# Reshaping a minibinder against a CdiI immunity protein

The starting design was a 93-residue minibinder that laid two helices against a CdiI immunity protein domain-containing protein from Pseudomonadota. All structures and binding outcomes described here were computed rather than measured.

Target sequence: MSNDRFDQELFQRIDEVLLYHWDPDGIARDPVEREHYASFVPEIFSALLDDADGQRVMEILLLLETEFLGLSPRPSHARRVADILVDWRAVLEHKYTGASSY

Starting design: SMSAKEKIEALARMLDSKAKNASSSERFIASLKRFIEFVKSLSNSDLEVKREIYPALVEVLEALEEVSEEHKEEIEELKEELEELKERLYEEA

Backbone model:
């Protein structure tokens, strides 16, 4: 019922976190292309919903850094970004599903 | 942890999504090159996965060739890389 609003806000938060917290290409200070990481958002969304502790999200971020972007992996940074996303999922779950069932 | 198949499938979905957006062809071609290198680096135990993804890689390169005159030389290089992959896929079966 409220899943559409949950999905929309979670997609938006993932897009913002990838641009402003992950940002492996370093474009956040002058984001000429705000959609720079947008093609990754659906994959992160699916992984975030499938794995409670964000392990799959972290693995995808590392995979993207090395095999898509050709950069050196930064595991502790990827872990930190995954933790931010897990926190957003929990906040939004409480906001939309917990509140409506109470 | 992600298996080789899961990594290939995730990367392929993100490549497909990026190809459909109006982003820079240069960045997409670089990412495609990295993906082909990753597929080539996998062990022979992943041969079935490589055979499944090979036709999709050919289709992506053919589509790029139709829309990217600017990057024609890079696309030809990638086609040569795929031919090398194809030969290994069928000689080691």
């Amino acid at each position: 019922m409220s899943n559409d609003r949950f999905d929309q806000e979670l997609f938006q938060r993932i897009d913002e976190v990838l641009l402003y917290h992950w940002d492996p290409d370093g474009i956040a200070r002058d984001p000429v292309e705000r959609e720079h990481y947008a093609s990754f958002v659906p994959e992160i969304f699916s992984a975030l919903l499938d794995d409670a502790d964000g392990q799959r999200v972290m693995e995808i971020l590392l995979l993207l850094e090395t095999e898509f972007l050709g950069l050196s992996p930064r595991p502790s940074h990827a872990r930190r970004v995954a933790d931010i996303l897990v926190d957003w999922r929990a906040v939004l779950e409480h906001k939309y599903t917990g509140a409506s069932s109470y | 942890s992600m298996s080789a198949k899961e990594k290939i499938e995730a990367l392929a979905r993100m490549l497909d999504s990026k190809a459909k957006n109006a982003s820079s062809s240069e960045r997409f071609i670089a990412s495609l090159k990295r993906f082909i290198e990753f597929v080539k680096s996998l062990s022979n135990s992943d041969l079935e996965v490589k055979r499944e993804i090979y036709p999709a890689l050919v289709e992506v390169l053919e589509a790029l060739e139709e829309v990217s005159e600017e990057h024609k030389e890079e696309i030809e290089e990638l086609k040569e890389e795929l031919e090398e992959l194809k030969e290994r896929l069928y000689e080691e079966a």

The binder's first helix ran along a mostly helical face of the target. Its Leu11, Met14 and Leu15 met a hydrophobic patch formed by target Phe40, Leu63, Leu64 and Phe68, while its Glu6 and Arg13 made salt bridges with target Arg56 and Glu43, respectively. Just ahead of that helix, binder Met2 rested against target Arg56, Glu59 and Ile60. The second helix reached target His36 and the stretch from Glu67 to Gly70.

Each step was built on, and compared with, the best design so far, called the reference. Every change was made in the binder.

## Step 1: Glu6Gly and Ser17His

The prediction for Glu6Gly with Ser17His, both in the first helix, was probably no real difference in affinity. Glycine gave up the salt bridge to target Arg56, while histidine kept serine's contact with target Ser39 and also reached Pro42. Either both changes mattered little or they offset each other. The starting design remained the reference.

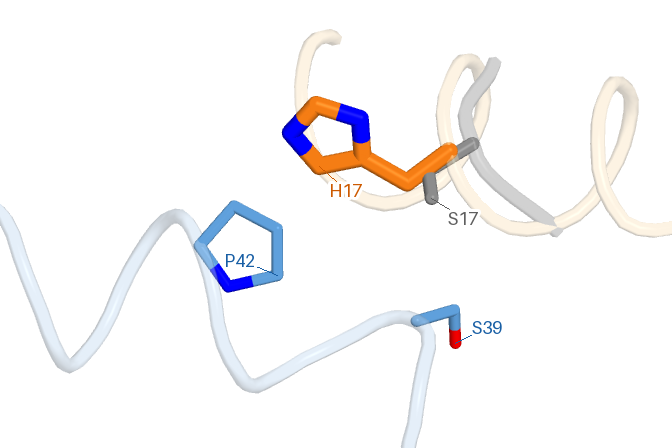
Ser17His beside target Ser39 and Pro42, with the old side chain in gray, the new one in orange and target residues in blue. Only one of the repeated predictions is pictured each time, with dashes for its possible hydrogen bonds; the text follows the consensus of the predictions, so the two can differ.

## Step 2: Glu6Arg and Leu11Ile

The variant carrying Glu6Arg and Leu11Ile was expected to bind far more weakly than the reference. It could not be placed reliably on the target, so only the old contacts offered clues. Arginine put a positive charge where glutamate had paired with target Arg56, and isoleucine reshaped a side chain that had fitted against target Leu63, Glu67 and Phe68. Either could have contributed.

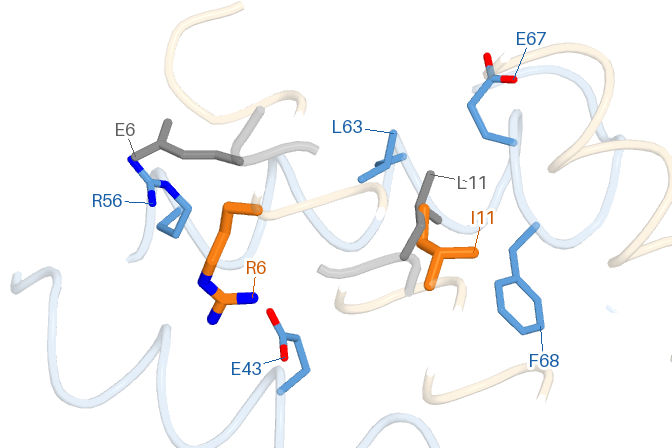
Leu11Ile and Glu6Arg laid onto the earlier design's pose, near target Glu43, Arg56, Leu63, Glu67 and Phe68.

## Step 3: Glu6Tyr and Arg27Gly

Incorporating Glu6Tyr and Arg27Gly sharply reduced predicted affinity. No dependable binding arrangement emerged. The pair removed both the partner of target Arg56 and the second-helix arginine that had hydrogen-bonded to target His36. Losing Glu6 had been tolerated in step 1, so suspicion fell on the bulky tyrosine, the missing arginine or glycine's tendency to loosen a helix.

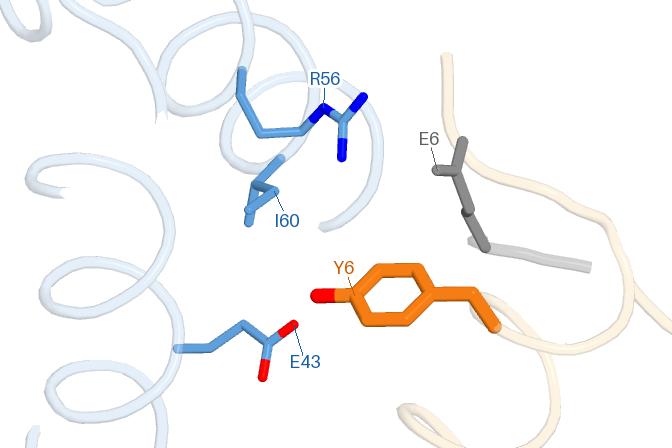
Glu6Tyr laid onto the earlier design's pose, near target Glu43, Arg56 and Ile60.

## Step 4: Leu11Ala

Against the reference, Leu11Ala came out weaker in modelled binding. Leucine had extended from the first helix to target Leu63, Glu67 and Phe68. Alanine suits a helix, but its methyl group was probably too short to cover that surface. The variant's placement was too uncertain to confirm this.

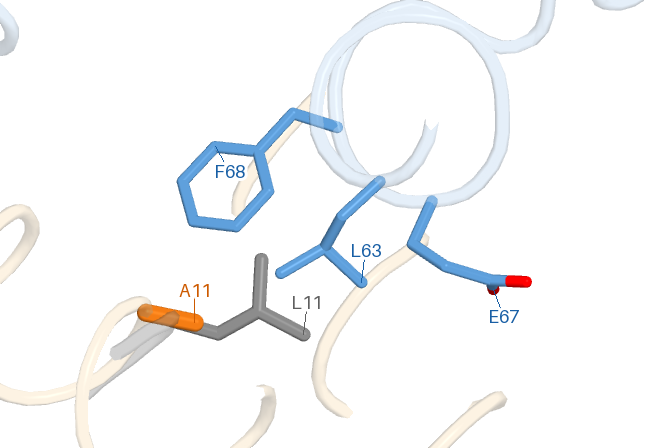
Leu11Ala with target Leu63, Glu67 and Phe68.

## Step 5: Leu11Tyr

In terms of predicted binding, Leu11Tyr was a setback, and the complex again had no trustworthy geometry. Tyrosine offered a large, rigid ring with a polar tip to the surface leucine had covered. With a smaller and a larger residue both falling short, the site appeared to need a particular size and shape.

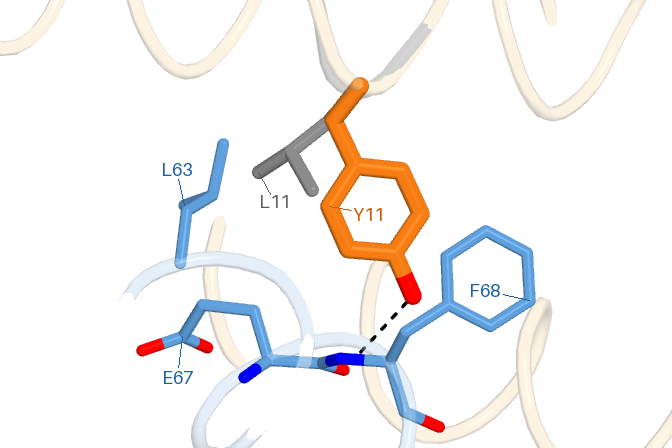
Leu11Tyr with target Leu63, Glu67 and Phe68.

## Step 6: Leu11Pro

The computed effect of Leu11Pro was a large drop in binding. No new contacts could be assigned with confidence. Besides removing leucine's hydrophobic reach, proline cannot donate the backbone hydrogen bond a helix relies on. A distorted first helix would explain why it fared worse than alanine or tyrosine.

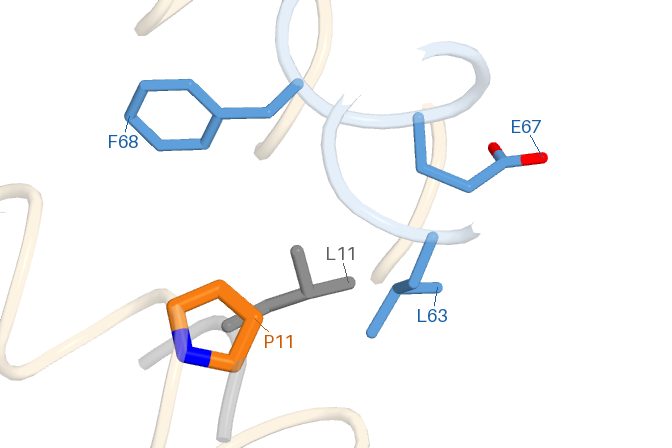
Leu11Pro with target Leu63, Glu67 and Phe68.

## Step 7: Met14Val

For Met14Val, in the first helix, the prediction was a probable gain in affinity. Methionine had touched target Phe40, Glu43 and Leu64. Valine kept those neighbours and added Phe68, while binder Met2 picked up target Leu63. A compact hydrophobic side chain may have let the helix settle more snugly, with less flexibility to surrender on binding. This variant became the reference.

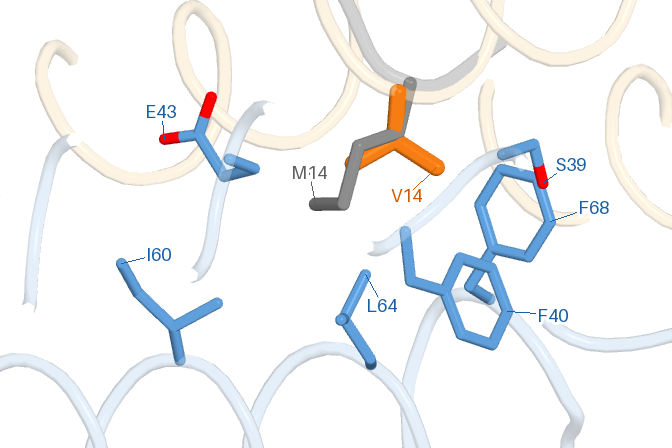
Met14Val among target Ser39, Phe40, Glu43, Ile60, Leu64 and Phe68.

## Step 8: Leu15Lys and Ser17Asn

With Leu15Lys and Ser17Asn in its first helix, the binder was expected to hold the target much more weakly. It found no convincing position on the target. Leucine had lain against target Phe68, and serine had hydrogen-bonded to the backbone of target Ser39. Bringing a charge to the hydrophobic patch was a plausible cause, though asparagine's share could not be separated.

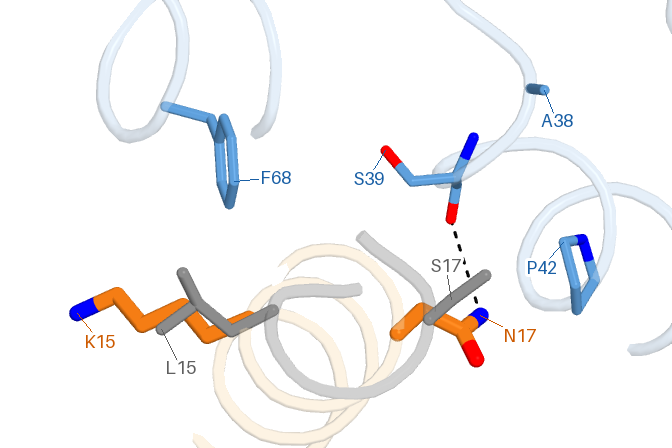
Ser17Asn and Leu15Lys with target Ala38, Ser39, Pro42 and Phe68.

## Step 9: Ala10Ile and Glu70Asp

Adding Ala10Ile and Glu70Asp boosted predicted affinity. In the first helix, alanine had only grazed target Glu43 and Leu63, whereas isoleucine pressed against both and reached Ile60. Binder position 70, in a loop, made no lasting target contact before or after.

Nearby, binder Arg13 gained packing against target Glu43 as binder Val14 lost it. Binder Lys18 gained a hydrogen bond to the backbone of target His36, and binder Ser17 lost its bond to the backbone of target Ser39. Better filling at position 10 seemed the likelier explanation, but neither change was tested alone. Both were carried forward.

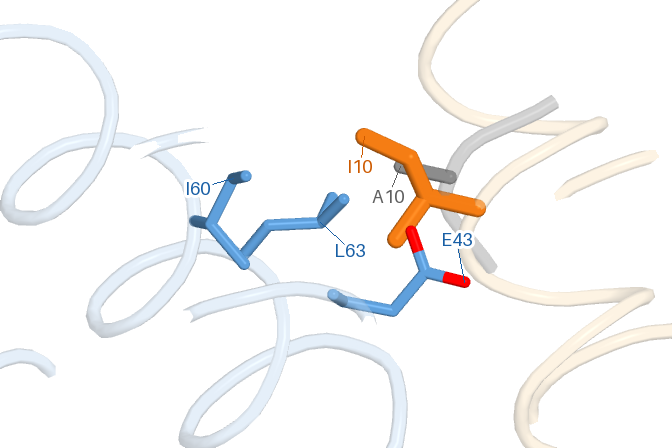
Ala10Ile with target Glu43, Ile60 and Leu63.

## Step 10: Phe38Pro

Next to the new reference, Phe38Pro was far weaker in computed binding. Phenylalanine had leaned from the second helix onto target Glu67, and proline kept no stable contact. Binder Arg27 also lost its hydrogen bond to target His36, and binder Arg34 lost its hold on target Glu67 and the Phe68 backbone. Such widespread losses suggested that proline had disturbed the helix itself.

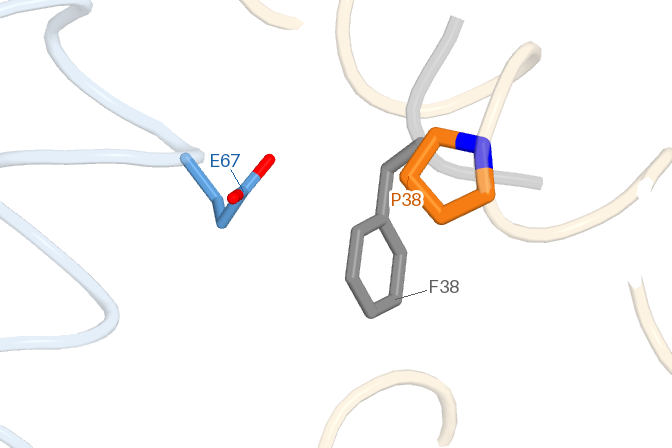
Phe38Pro beside target Glu67.

## Step 11: Arg27Tyr

For predicted binding, Arg27Tyr was neither a gain nor a loss. In the reference, this second-helix arginine made a salt bridge with target Glu33 and a hydrogen bond to His36. Tyrosine kept only the packing against His36, and binder Arg34 slipped off target Glu67. The polar links may have been worth little, as is common where water competes for them. Arginine stayed.

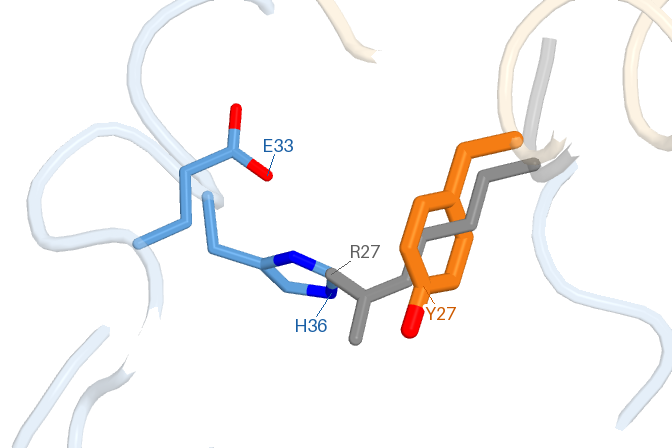
Arg27Tyr with target Glu33 and His36.

## Step 12: Lys7Asn and Arg34Lys

The modelled effect of Lys7Asn with Arg34Lys was reduced binding. In the first helix, asparagine still touched target Leu63. In the second, arginine had spread across target Glu67 through Gly70 and hydrogen-bonded to the Phe68 backbone, but lysine merely brushed that stretch. Binder Leu11 also lost target Glu67, and binder Val14 lost target Leu64.

Lysine preserves the charge but lacks arginine's broad, flat hydrogen-bonding group. That may explain the result, although a contribution from Lys7Asn could not be excluded.

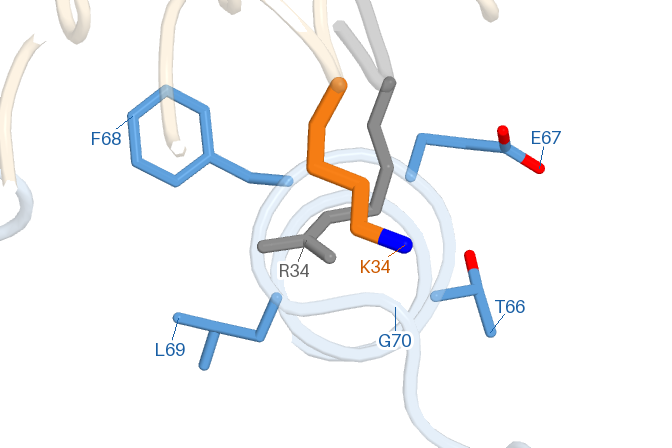
Arg34Lys with target Thr66, Glu67, Phe68, Leu69 and Gly70.

## Step 13: Ile10Val

The forecast for Ile10Val was probably no meaningful shift in affinity. Valine held on to target Glu43 and Leu63 but no longer reached Ile60, and binder Arg27 lost its hydrogen bond to target His36. The shorter branched side chain apparently filled enough of the space. The reference kept isoleucine.

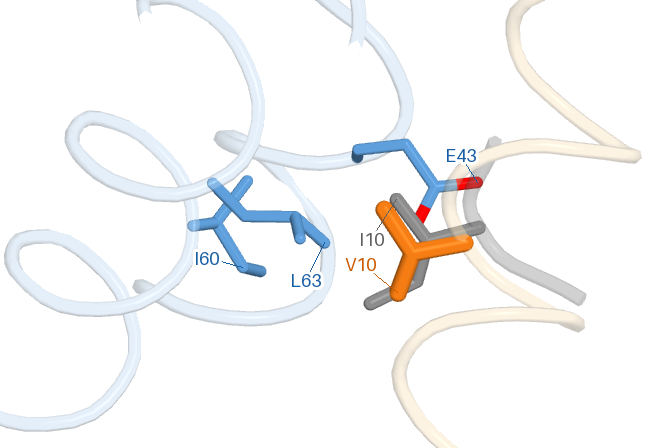
Ile10Val with target Glu43, Ile60 and Leu63.

## Step 14: Val14Tyr

The Val14Tyr variant was expected to bind much less tightly than the reference. Tyrosine retained target Phe40, Leu64 and Phe68, added Ser39 and Glu43, and hydrogen-bonded to the Phe40 backbone. However, binder Arg13 and Ser17 lost their packing against target Glu43 and Ser39, respectively. The ring may have crowded a site better suited to valine, gaining contacts at the expense of the helix's overall fit.

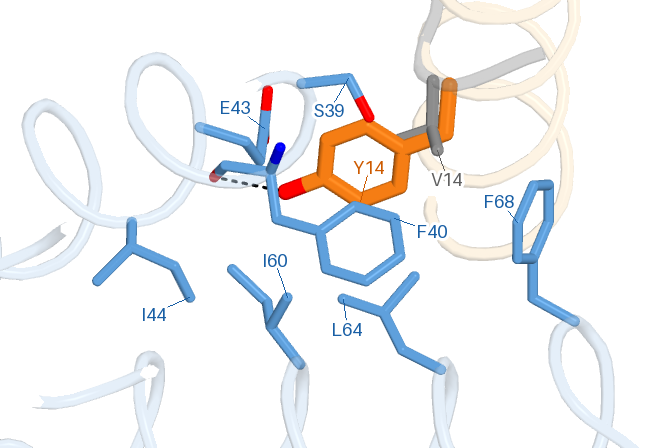
Val14Tyr among target Ser39, Phe40, Glu43, Ile44, Ile60, Leu64 and Phe68.

## Step 15: Met2Phe

Introducing Met2Phe, in the loop before the first helix, greatly raised predicted affinity. In the reference, methionine lay against target Glu59, Ile60 and Leu63. Phenylalanine exchanged Leu63 for Arg56 and made a backbone hydrogen bond to Glu59, restoring the starting design's contacts at this position. Elsewhere, binder Val14 lost target Leu64, and binder Arg27 lost its salt bridge to target Glu33.

A stiffer hydrophobic side chain may have anchored the loop better, though the contacts alone did not explain so large a gain. This variant became the reference.

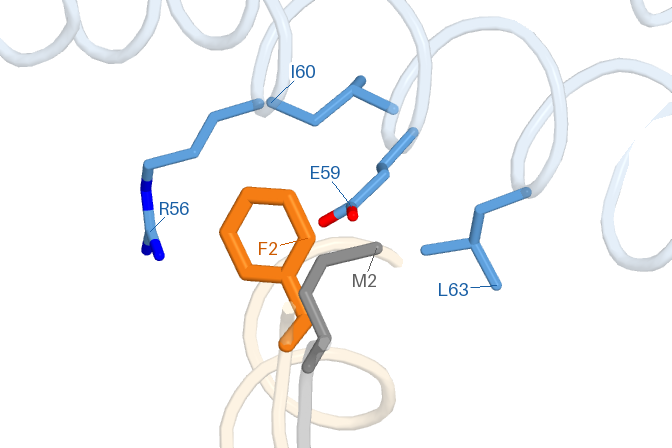
Met2Phe with target Arg56, Glu59, Ile60 and Leu63.

## Step 16: Phe2Leu and Ala22Tyr

Set against that reference, Phe2Leu with Ala22Tyr was roughly equivalent in predicted binding. Leucine lost target Arg56 but kept Glu59, Ile60 and the backbone hydrogen bond. Binder position 22, in a loop, had no consistent target contact as either residue. An aromatic ring therefore seemed unnecessary at position 2, unless tyrosine compensated indirectly. Neither change was kept.

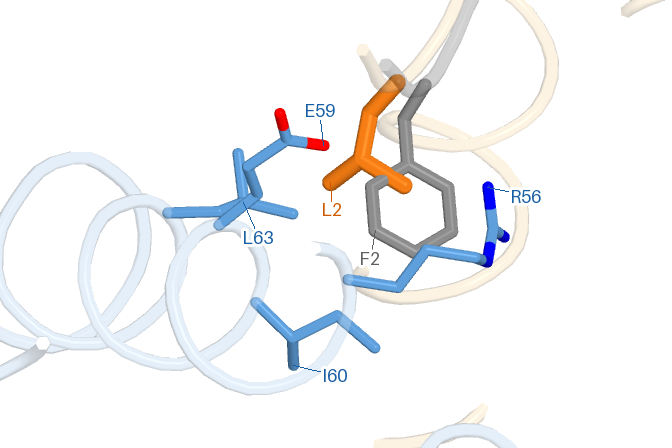
Phe2Leu with target Arg56, Glu59, Ile60 and Leu63.

## Step 17: Lys18Glu

In computed binding, Lys18Glu in the first helix came out neither ahead nor behind. Both side chains lay against target Ser39 and Phe68, and glutamate replaced lysine's hydrogen bond to the target His36 backbone with one to Ser39.

Binder Val14 regained target Glu43 and Leu64, and binder Ser17 moved its hydrogen bond to the backbone of target Ser39. Meanwhile, binder Glu6 lost its salt bridge to target Arg56, and binder Ile10 lost target Ile60. These trades may have cancelled out, and the reference stood.

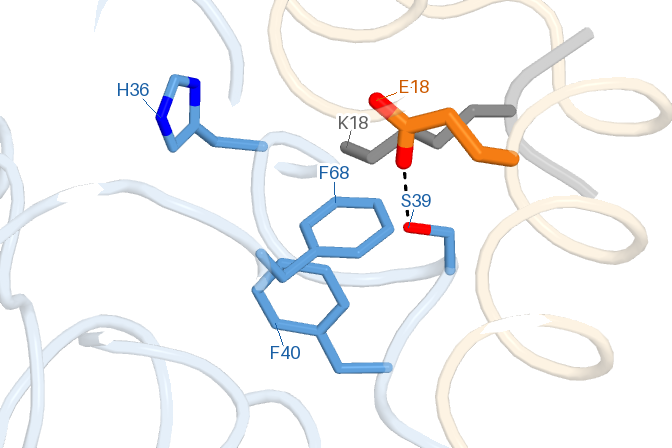
Lys18Glu with target His36, Ser39, Phe40 and Phe68.

## The final design: Met2Phe, Ala10Ile, Met14Val and Glu70Asp

The best design overall came from step 15. It was predicted to bind far better than the start, with a confidently modelled interface.

Final design: SFSAKEKIEILARVLDSKAKNASSSERFIASLKRFIEFVKSLSNSDLEVKREIYPALVEVLEALEEVSEDHKEEIEELKEELEELKERLYEEA

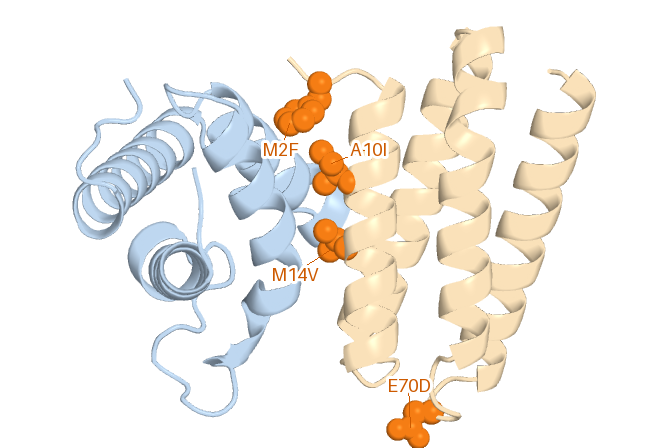
The whole final complex, with the target in pale blue, the binder in pale orange and the side chains that differ from the start as orange spheres.

## What this target wants from a binder

The predictions favored well-fitted hydrophobic side chains facing target Phe40, Ile60, Leu63 and Phe68. On the binder, that meant phenylalanine (or perhaps leucine) at position 2, isoleucine or valine at 10, leucine at 11, a compact valine at 14 and probably leucine at 15. In the second helix, they supported keeping binder Arg34 and Phe38 against the region around target Glu67, although the former was changed only in a pair and the latter only to proline.

The polar rim looked more forgiving. Binder positions 18 and 27 each accepted a very different residue, and positions 6 and 17 tolerated one paired change, though other pairs involving them fared badly.

The predictions argued against proline in either contacting helix, tyrosine at binder positions 11 and 14, alanine at 11 and, more tentatively, a charge at 15. On this surface, they favored a side chain that fitted over one that simply touched more of the target.